User: The target is a ferredoxin from Bacillota, possibly just one domain of the protein.

Target sequence: MKSLDDLAKIREKAQAMLRLRNAAEDSTRIVVCMGTCGLAAGARETLQAIMEELSKRNRTDVIVTQTDCIGLCVYEPVVDVIVSGQSRVRYGRINAERARQIIDSHIMNGRVIQEWVVPDRNA

Starting minibinder, 80 residues: SFPLIIEFKGKEYLIVVEQEKDGAALVVADAETYEPSDEAEELYNEIKDFLKERGHDIDNMSAKELMGPMVDFMVYLAQQ

Where does the binder sit?

Model: Its first strand pairs with the target strand around Val64 and Thr65. Its second helix lies against the target's Leu47 and Met51, and its other strands meet a helix near the start of the target chain. All structures and binding outcomes here are computational estimates, and none has been measured.

User: The first round changes the binder's Met74Tyr. Is predicted binding up, down or flat?

Model: Down. Met74, in the second helix, packs against the target's Leu47, Thr65 and Gln66, with a backbone hydrogen bond to Gln66. Tyrosine loses that bond and the Thr65 contact, though the binder's Glu18 gains a salt bridge to target Lys13. A rigid ring probably fits here less well than flexible methionine.

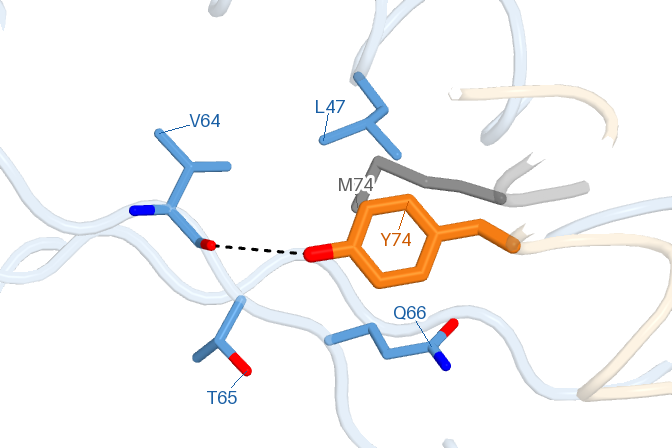
Met74Tyr near Leu47, Thr65 and Gln66, with the old side chain gray, the new one orange and target residues blue. Throughout, dashed lines are the polar contacts of just the one model drawn; some don't hold up in repeat predictions, and the text doesn't count them.

User: Would Asp72Tyr/Ala78Tyr be a step backward?

Model: Yes, predicted binding worsens. On the same helix, Tyr78 reaches the target's Met34, Gly35, Leu39 and Asp68 and hydrogen-bonds to the Met34 backbone, where alanine only grazed Met34. But replacing Asp72 removes a salt bridge to target Arg44. That loss may outweigh the new packing, although the two changes cannot be separated.

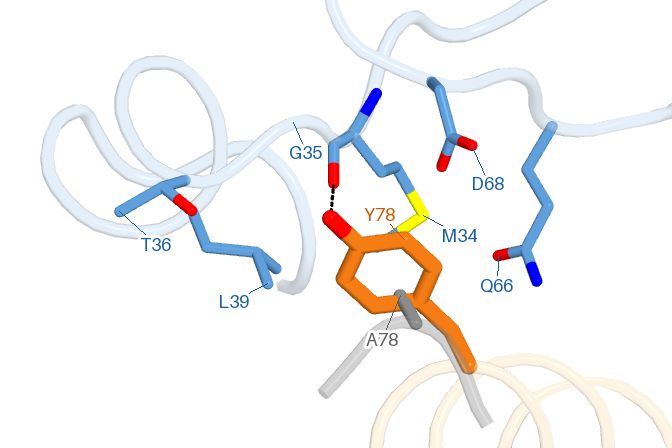
Ala78Tyr with the target's Met34, Gly35, Leu39 and Asp68.

User: What's the predicted effect of Leu77Asn?

Model: Neutral. Both side chains only brush the target's Gln66, so this helix position seems too peripheral for polarity to matter. The starting design remains the current lead.

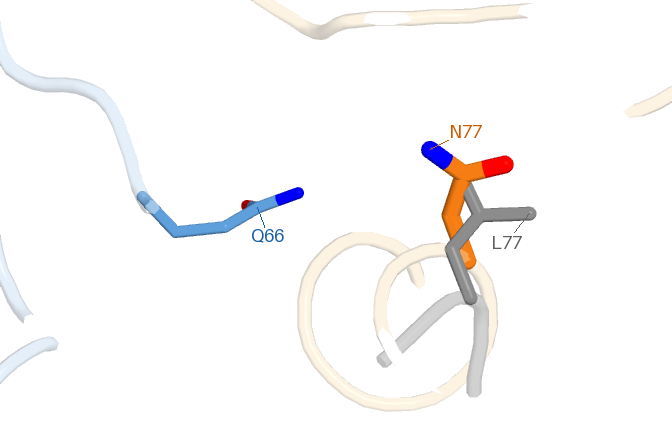
Leu77Asn beside the target's Gln66.

User: What verdict would you give Val27Tyr/Val71Lys?

Model: Very unfavourable; predicted binding falls sharply. Val27, in the third strand, had touched the target's Arg11 and Ala14, while Val71, in the second helix, rested on target Leu47, Gln48 and Met51. The variant has no reliable modelled placement, so its contacts are unknown. Added bulk at one site and charge at the other are both plausible causes.

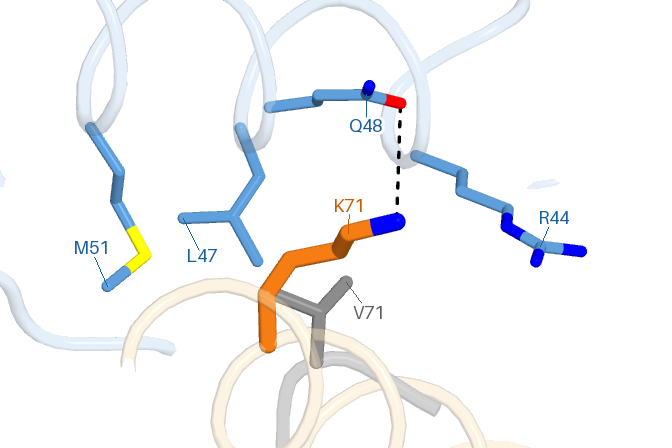
Val71Lys with the target's Arg44, Leu47, Gln48 and Met51.

User: And after Val27Leu/Val71Lys, is binding up, down or flat?

Model: Down in the prediction, though less steeply. The binder shifts, putting Leu27 against the target's Ala16 and Leu20. Lys71 no longer reaches target Leu47, and the binder's Phe2 and Leu4 come off target Met51. Lysine appears in both setbacks, which suggests that a long, positive side chain suits this largely hydrophobic patch poorly, but it is never tested alone.

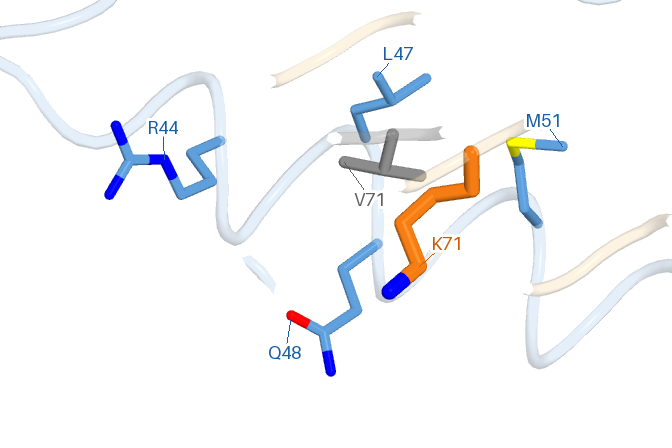
Val71Lys near the target's Leu47, Gln48 and Met51.

User: Does Glu20Met/Tyr34Leu set the binder back?

Model: No, the prediction is more like standing still. Both positions are in loops. Met20 packs on the target's Lys9, where glutamate barely reached Ile10. Leu34 gives up tyrosine's packing on target Arg19 and Asn22 and its hydrogen bond to Asn22, meeting Arg21 instead as the binder shifts. Gains and losses may cancel.

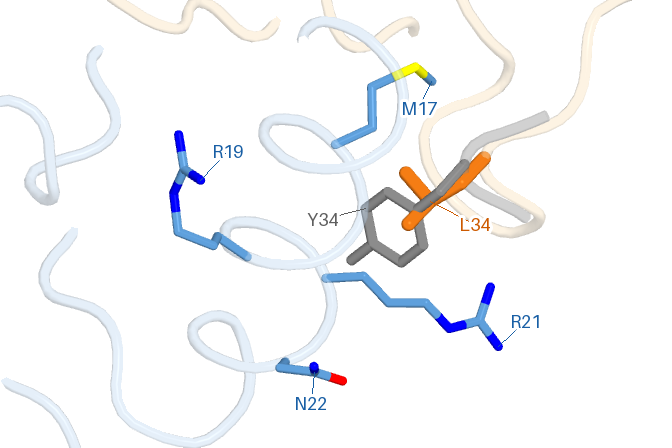
Tyr34Leu with the target's Arg19, Arg21 and Asn22.

User: How is Ile5Glu expected to affect binding?

Model: Positively. In the first strand, isoleucine packed on the target's Ile63 and Thr65. Glutamate instead forms a salt bridge with target Arg29, keeping the backbone hydrogen bonds to Val64 and Thr65. The binder also resettles, bringing its Val27 and Ala29 onto target Met17. The charge pair, the new placement or both could explain the gain. This becomes the current lead.

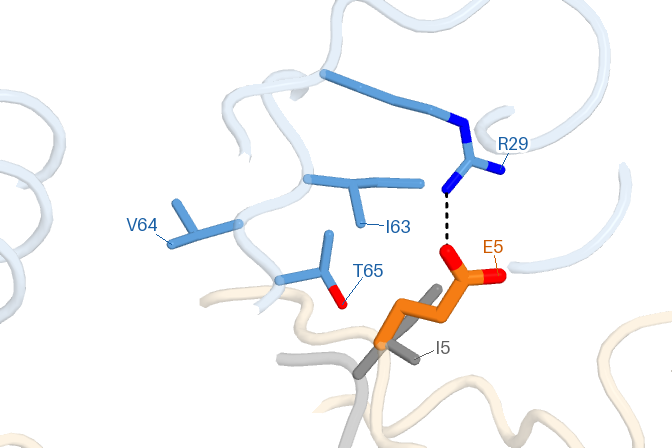
Ile5Glu with the target's Arg29, Ile63, Val64 and Thr65.

User: What's the verdict on Ile6His?

Model: Unfavourable; computed binding goes down. Ile6, next along the strand, hardly touches the target's Thr65. Histidine packs on target Gln66 and hydrogen-bonds to it, while the binder's Val27 loses target Met17. The contacts do not clearly explain the drop, but an added hydrogen bond is evidently no guarantee of improvement.

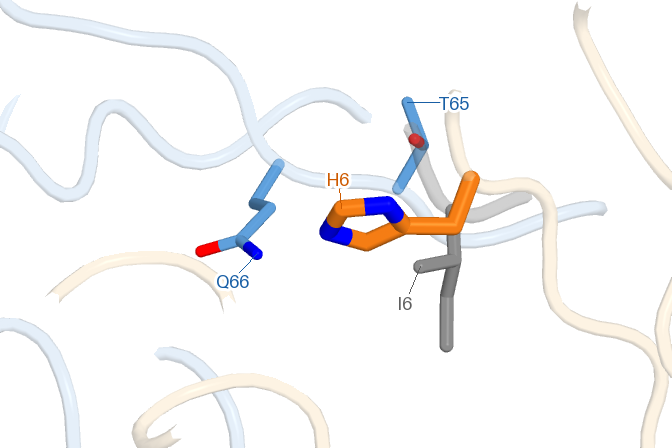
Ile6His beside the target's Thr65 and Gln66.

User: Up, down or flat for Leu4Met?

Model: Flat, as modelled. Leu4, also in the first strand, packs on the target's Met51 and Val64, which methionine only skims. Meanwhile the binder's Leu14 gains target Ile63 and its Gln79 gains target Leu39, perhaps compensating. Leucine stays.

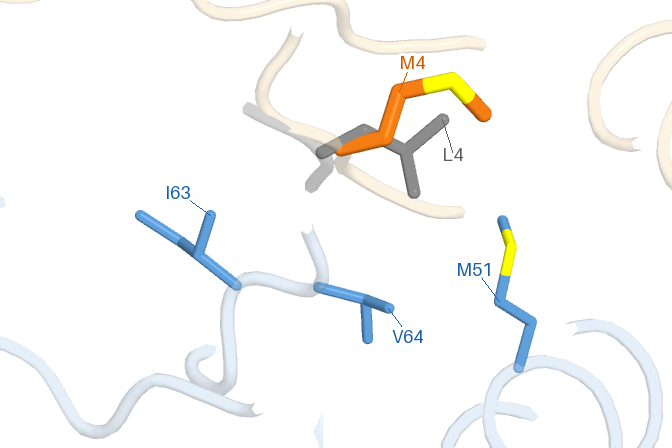
Leu4Met with the target's Met51, Ile63 and Val64.

User: Would Phe2Tyr/Glu5Leu be a step backward?

Model: No, predicted binding holds about level. Tyr2 lies on the target's Met51 just as phenylalanine does. Leu5 trades the salt bridge with target Arg29 for packing on Ile63, and the backbone bonds persist. So the salt bridge appears dispensable, at least alongside Tyr2, and charge may not be the whole reason glutamate outdoes isoleucine.

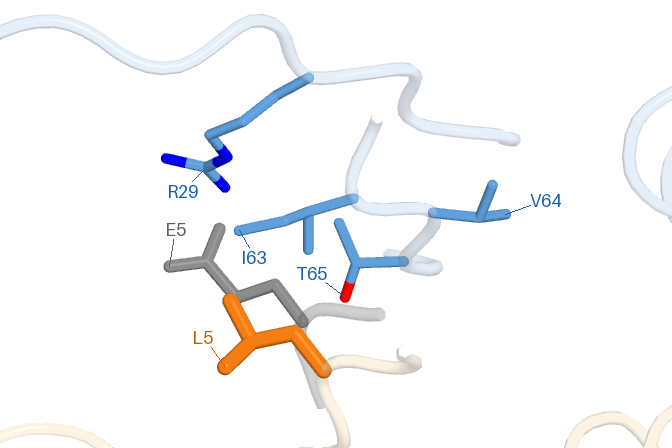
Glu5Leu with the target's Arg29, Ile63, Val64 and Thr65.

User: A verdict on the predicted effect of Glu65Asn/Met74Ser?

Model: Negative. The binder's position 65 has no lasting target contact with either residue. Ser74 hydrogen-bonds to the target's Gln66 but loses methionine's packing on Leu47, Thr65 and Gln66. The binder shifts, and its third strand leaves target Met17. Serine is the likelier cause, and together with the tyrosine result it suggests that this spot prefers a long, flexible, nonpolar side chain.

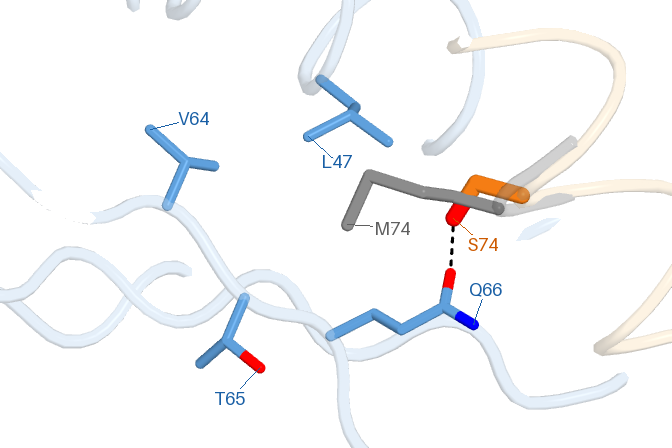
Met74Ser with the target's Leu47, Thr65 and Gln66.

User: How would you judge Glu20Met/Val71Ala?

Model: Favourable; predicted binding goes up. Glu20 sat near the target's Glu12, and methionine removes that like-charge pairing without making a stable contact itself. Ala71 packs only on target Leu47, where valine also met Arg44, Gln48 and Met51. New backbone hydrogen bonds link binder Pro3 to target Val64 and binder Gly68 to target Arg44. Less repulsion and a closer-seated helix could each contribute. Both changes enter the current lead.

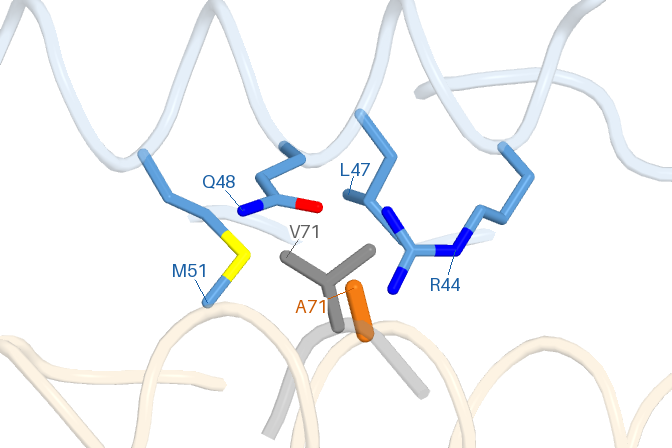
Val71Ala with the target's Arg44, Leu47, Gln48 and Met51.

User: Is binding up, down or flat with Glu5Arg/Gln79Leu?

Model: Down, by prediction. Arg5 loses the salt bridge to the target's Arg29 and the backbone bond to Thr65, retaining the one to Val64. Leu79, at the end of the second helix, packs on target Leu39, which glutamine only grazed. A positive charge near Arg29 is the more probable culprit.

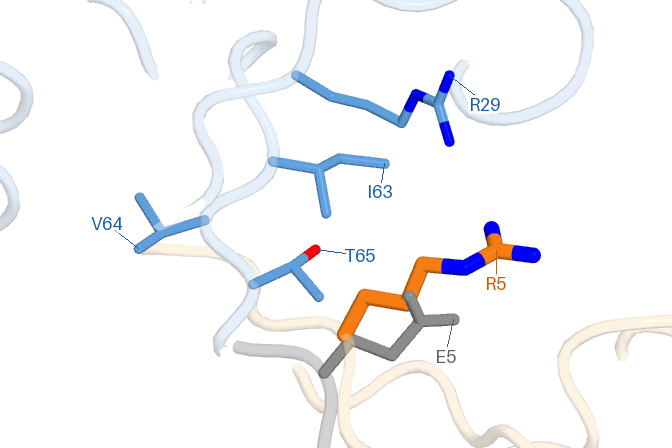
Glu5Arg with the target's Arg29, Val64 and Thr65.

User: Is Leu26Met a step backward?

Model: No, the predicted binding hardly moves. Neither residue at this third-strand position makes a sustained target contact, so a similar hydrophobic side chain presumably changes little.

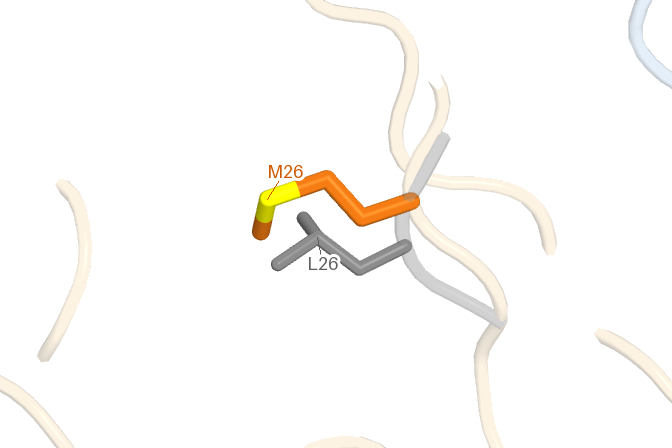
Leu26Met, with no target residue close enough to be drawn.

User: What's the computed effect of Glu18Ala/Met67Ile?

Model: Positive. In the second strand, Glu18 brushed the target's Met17, and alanine brushes Ala16. In the second helix, Ile67 keeps methionine's packing on target Met51 and Glu52 but drops Ser55. These contacts leave the gain unexplained. Shedding a charge near the interface or using a less flexible side chain might help. The pair is carried into the current lead.

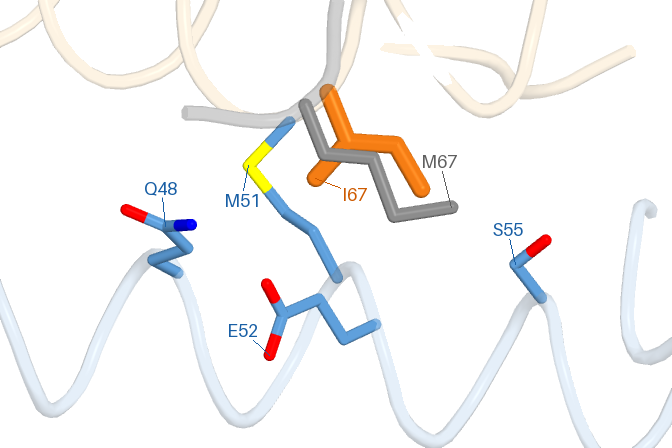
Met67Ile with the target's Met51, Glu52 and Ser55.

User: What verdict does Met70His/Val75Lys get?

Model: Strongly unfavourable; predicted binding drops a long way, and no dependable arrangement of the complex emerges. Met70 only skimmed the target's Met51, but Val75, on the same helix, nestled against target Met34, Leu39 and Arg44. Lysine would bring a positive charge among hydrophobic residues and beside an arginine. That is a likely cause, though histidine may share the blame.

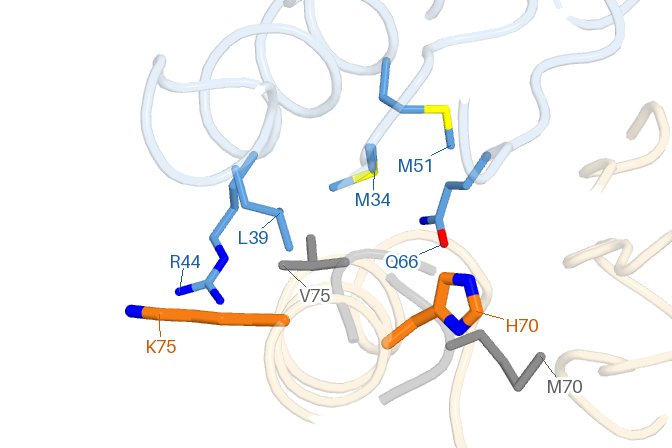
Val75Lys and Met70His with the target's Met34, Leu39, Arg44 and Met51.

User: And binding after Met20Leu/Gln79Leu: up, down or flat?

Model: Flat in the prediction. In the current lead, the binder's Met20 packs on the target's Lys9 and Glu12, and leucine does likewise. Position 79 contacts target Leu39 with either residue. Both changes preserve the existing packing, and neither is kept. Leu79 looks harmless here, which supports suspecting Arg5 in the earlier pairing.

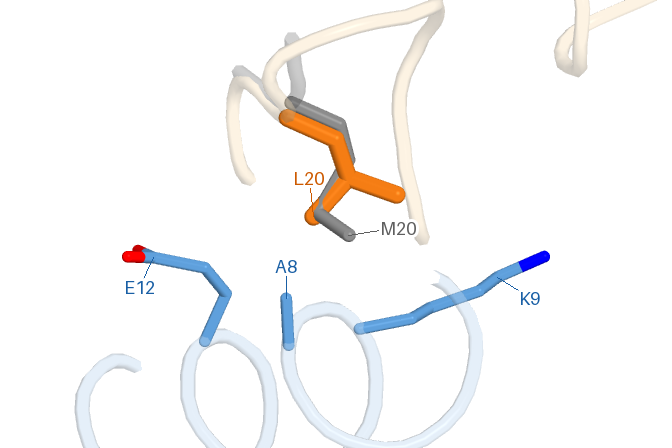
Met20Leu with the target's Ala8, Lys9 and Glu12.

User: Which design is best overall?

Model: The one carrying Ile5Glu/Glu18Ala/Glu20Met/Met67Ile/Val71Ala. It is predicted to bind far better than the starting design, and its interface is modelled with confidence.

Final sequence: SFPLEIEFKGKEYLIVVAQMKDGAALVVADAETYEPSDEAEELYNEIKDFLKERGHDIDNMSAKELIGPMADFMVYLAQQ

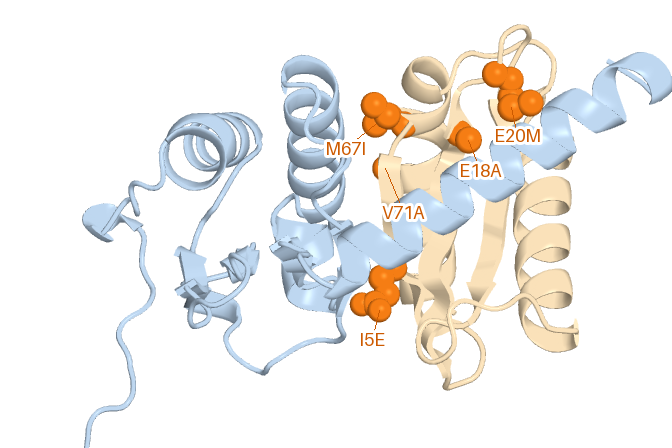
The final complex, with the target pale blue, the binder pale orange and side chains that differ from the start as orange spheres.

User: So what does this target want from a binder?

Model: The predictions favor a paired strand with a closely packed helix beside it. The binder's Pro3 and Glu5 make backbone hydrogen bonds to the target's Val64 and Thr65, while its Phe2 and Leu4 cover target Met51. Position 5 does well with glutamate facing target Arg29, and leucine appears a workable alternative.

Along the helix, the favored design has compact nonpolar residues: Ile67 on target Met51, Ala71 on target Leu47 and Val75 on target Met34 and Leu39. Flexible Met74 fits between the target's Leu47, Thr65 and Gln66, and Asp72 pairs with target Arg44.

Against the target's early helix, the binder's Leu14, Val16, Val27 and Ala29 supply hydrophobic contact around target Met17 and Leu20. Uncharged residues at binder positions 18 and 20 accompany predicted gains, and the binder's Glu35 and Asp59 form salt bridges with target Arg21 and Lys9.

The predictions argue against tyrosine at binder position 74 and histidine at 6. Less certainly, since these come paired with other changes, they also disfavor positive charges at 5, 71 and 75, serine at 74, larger side chains at 27 and losing the acid at 72.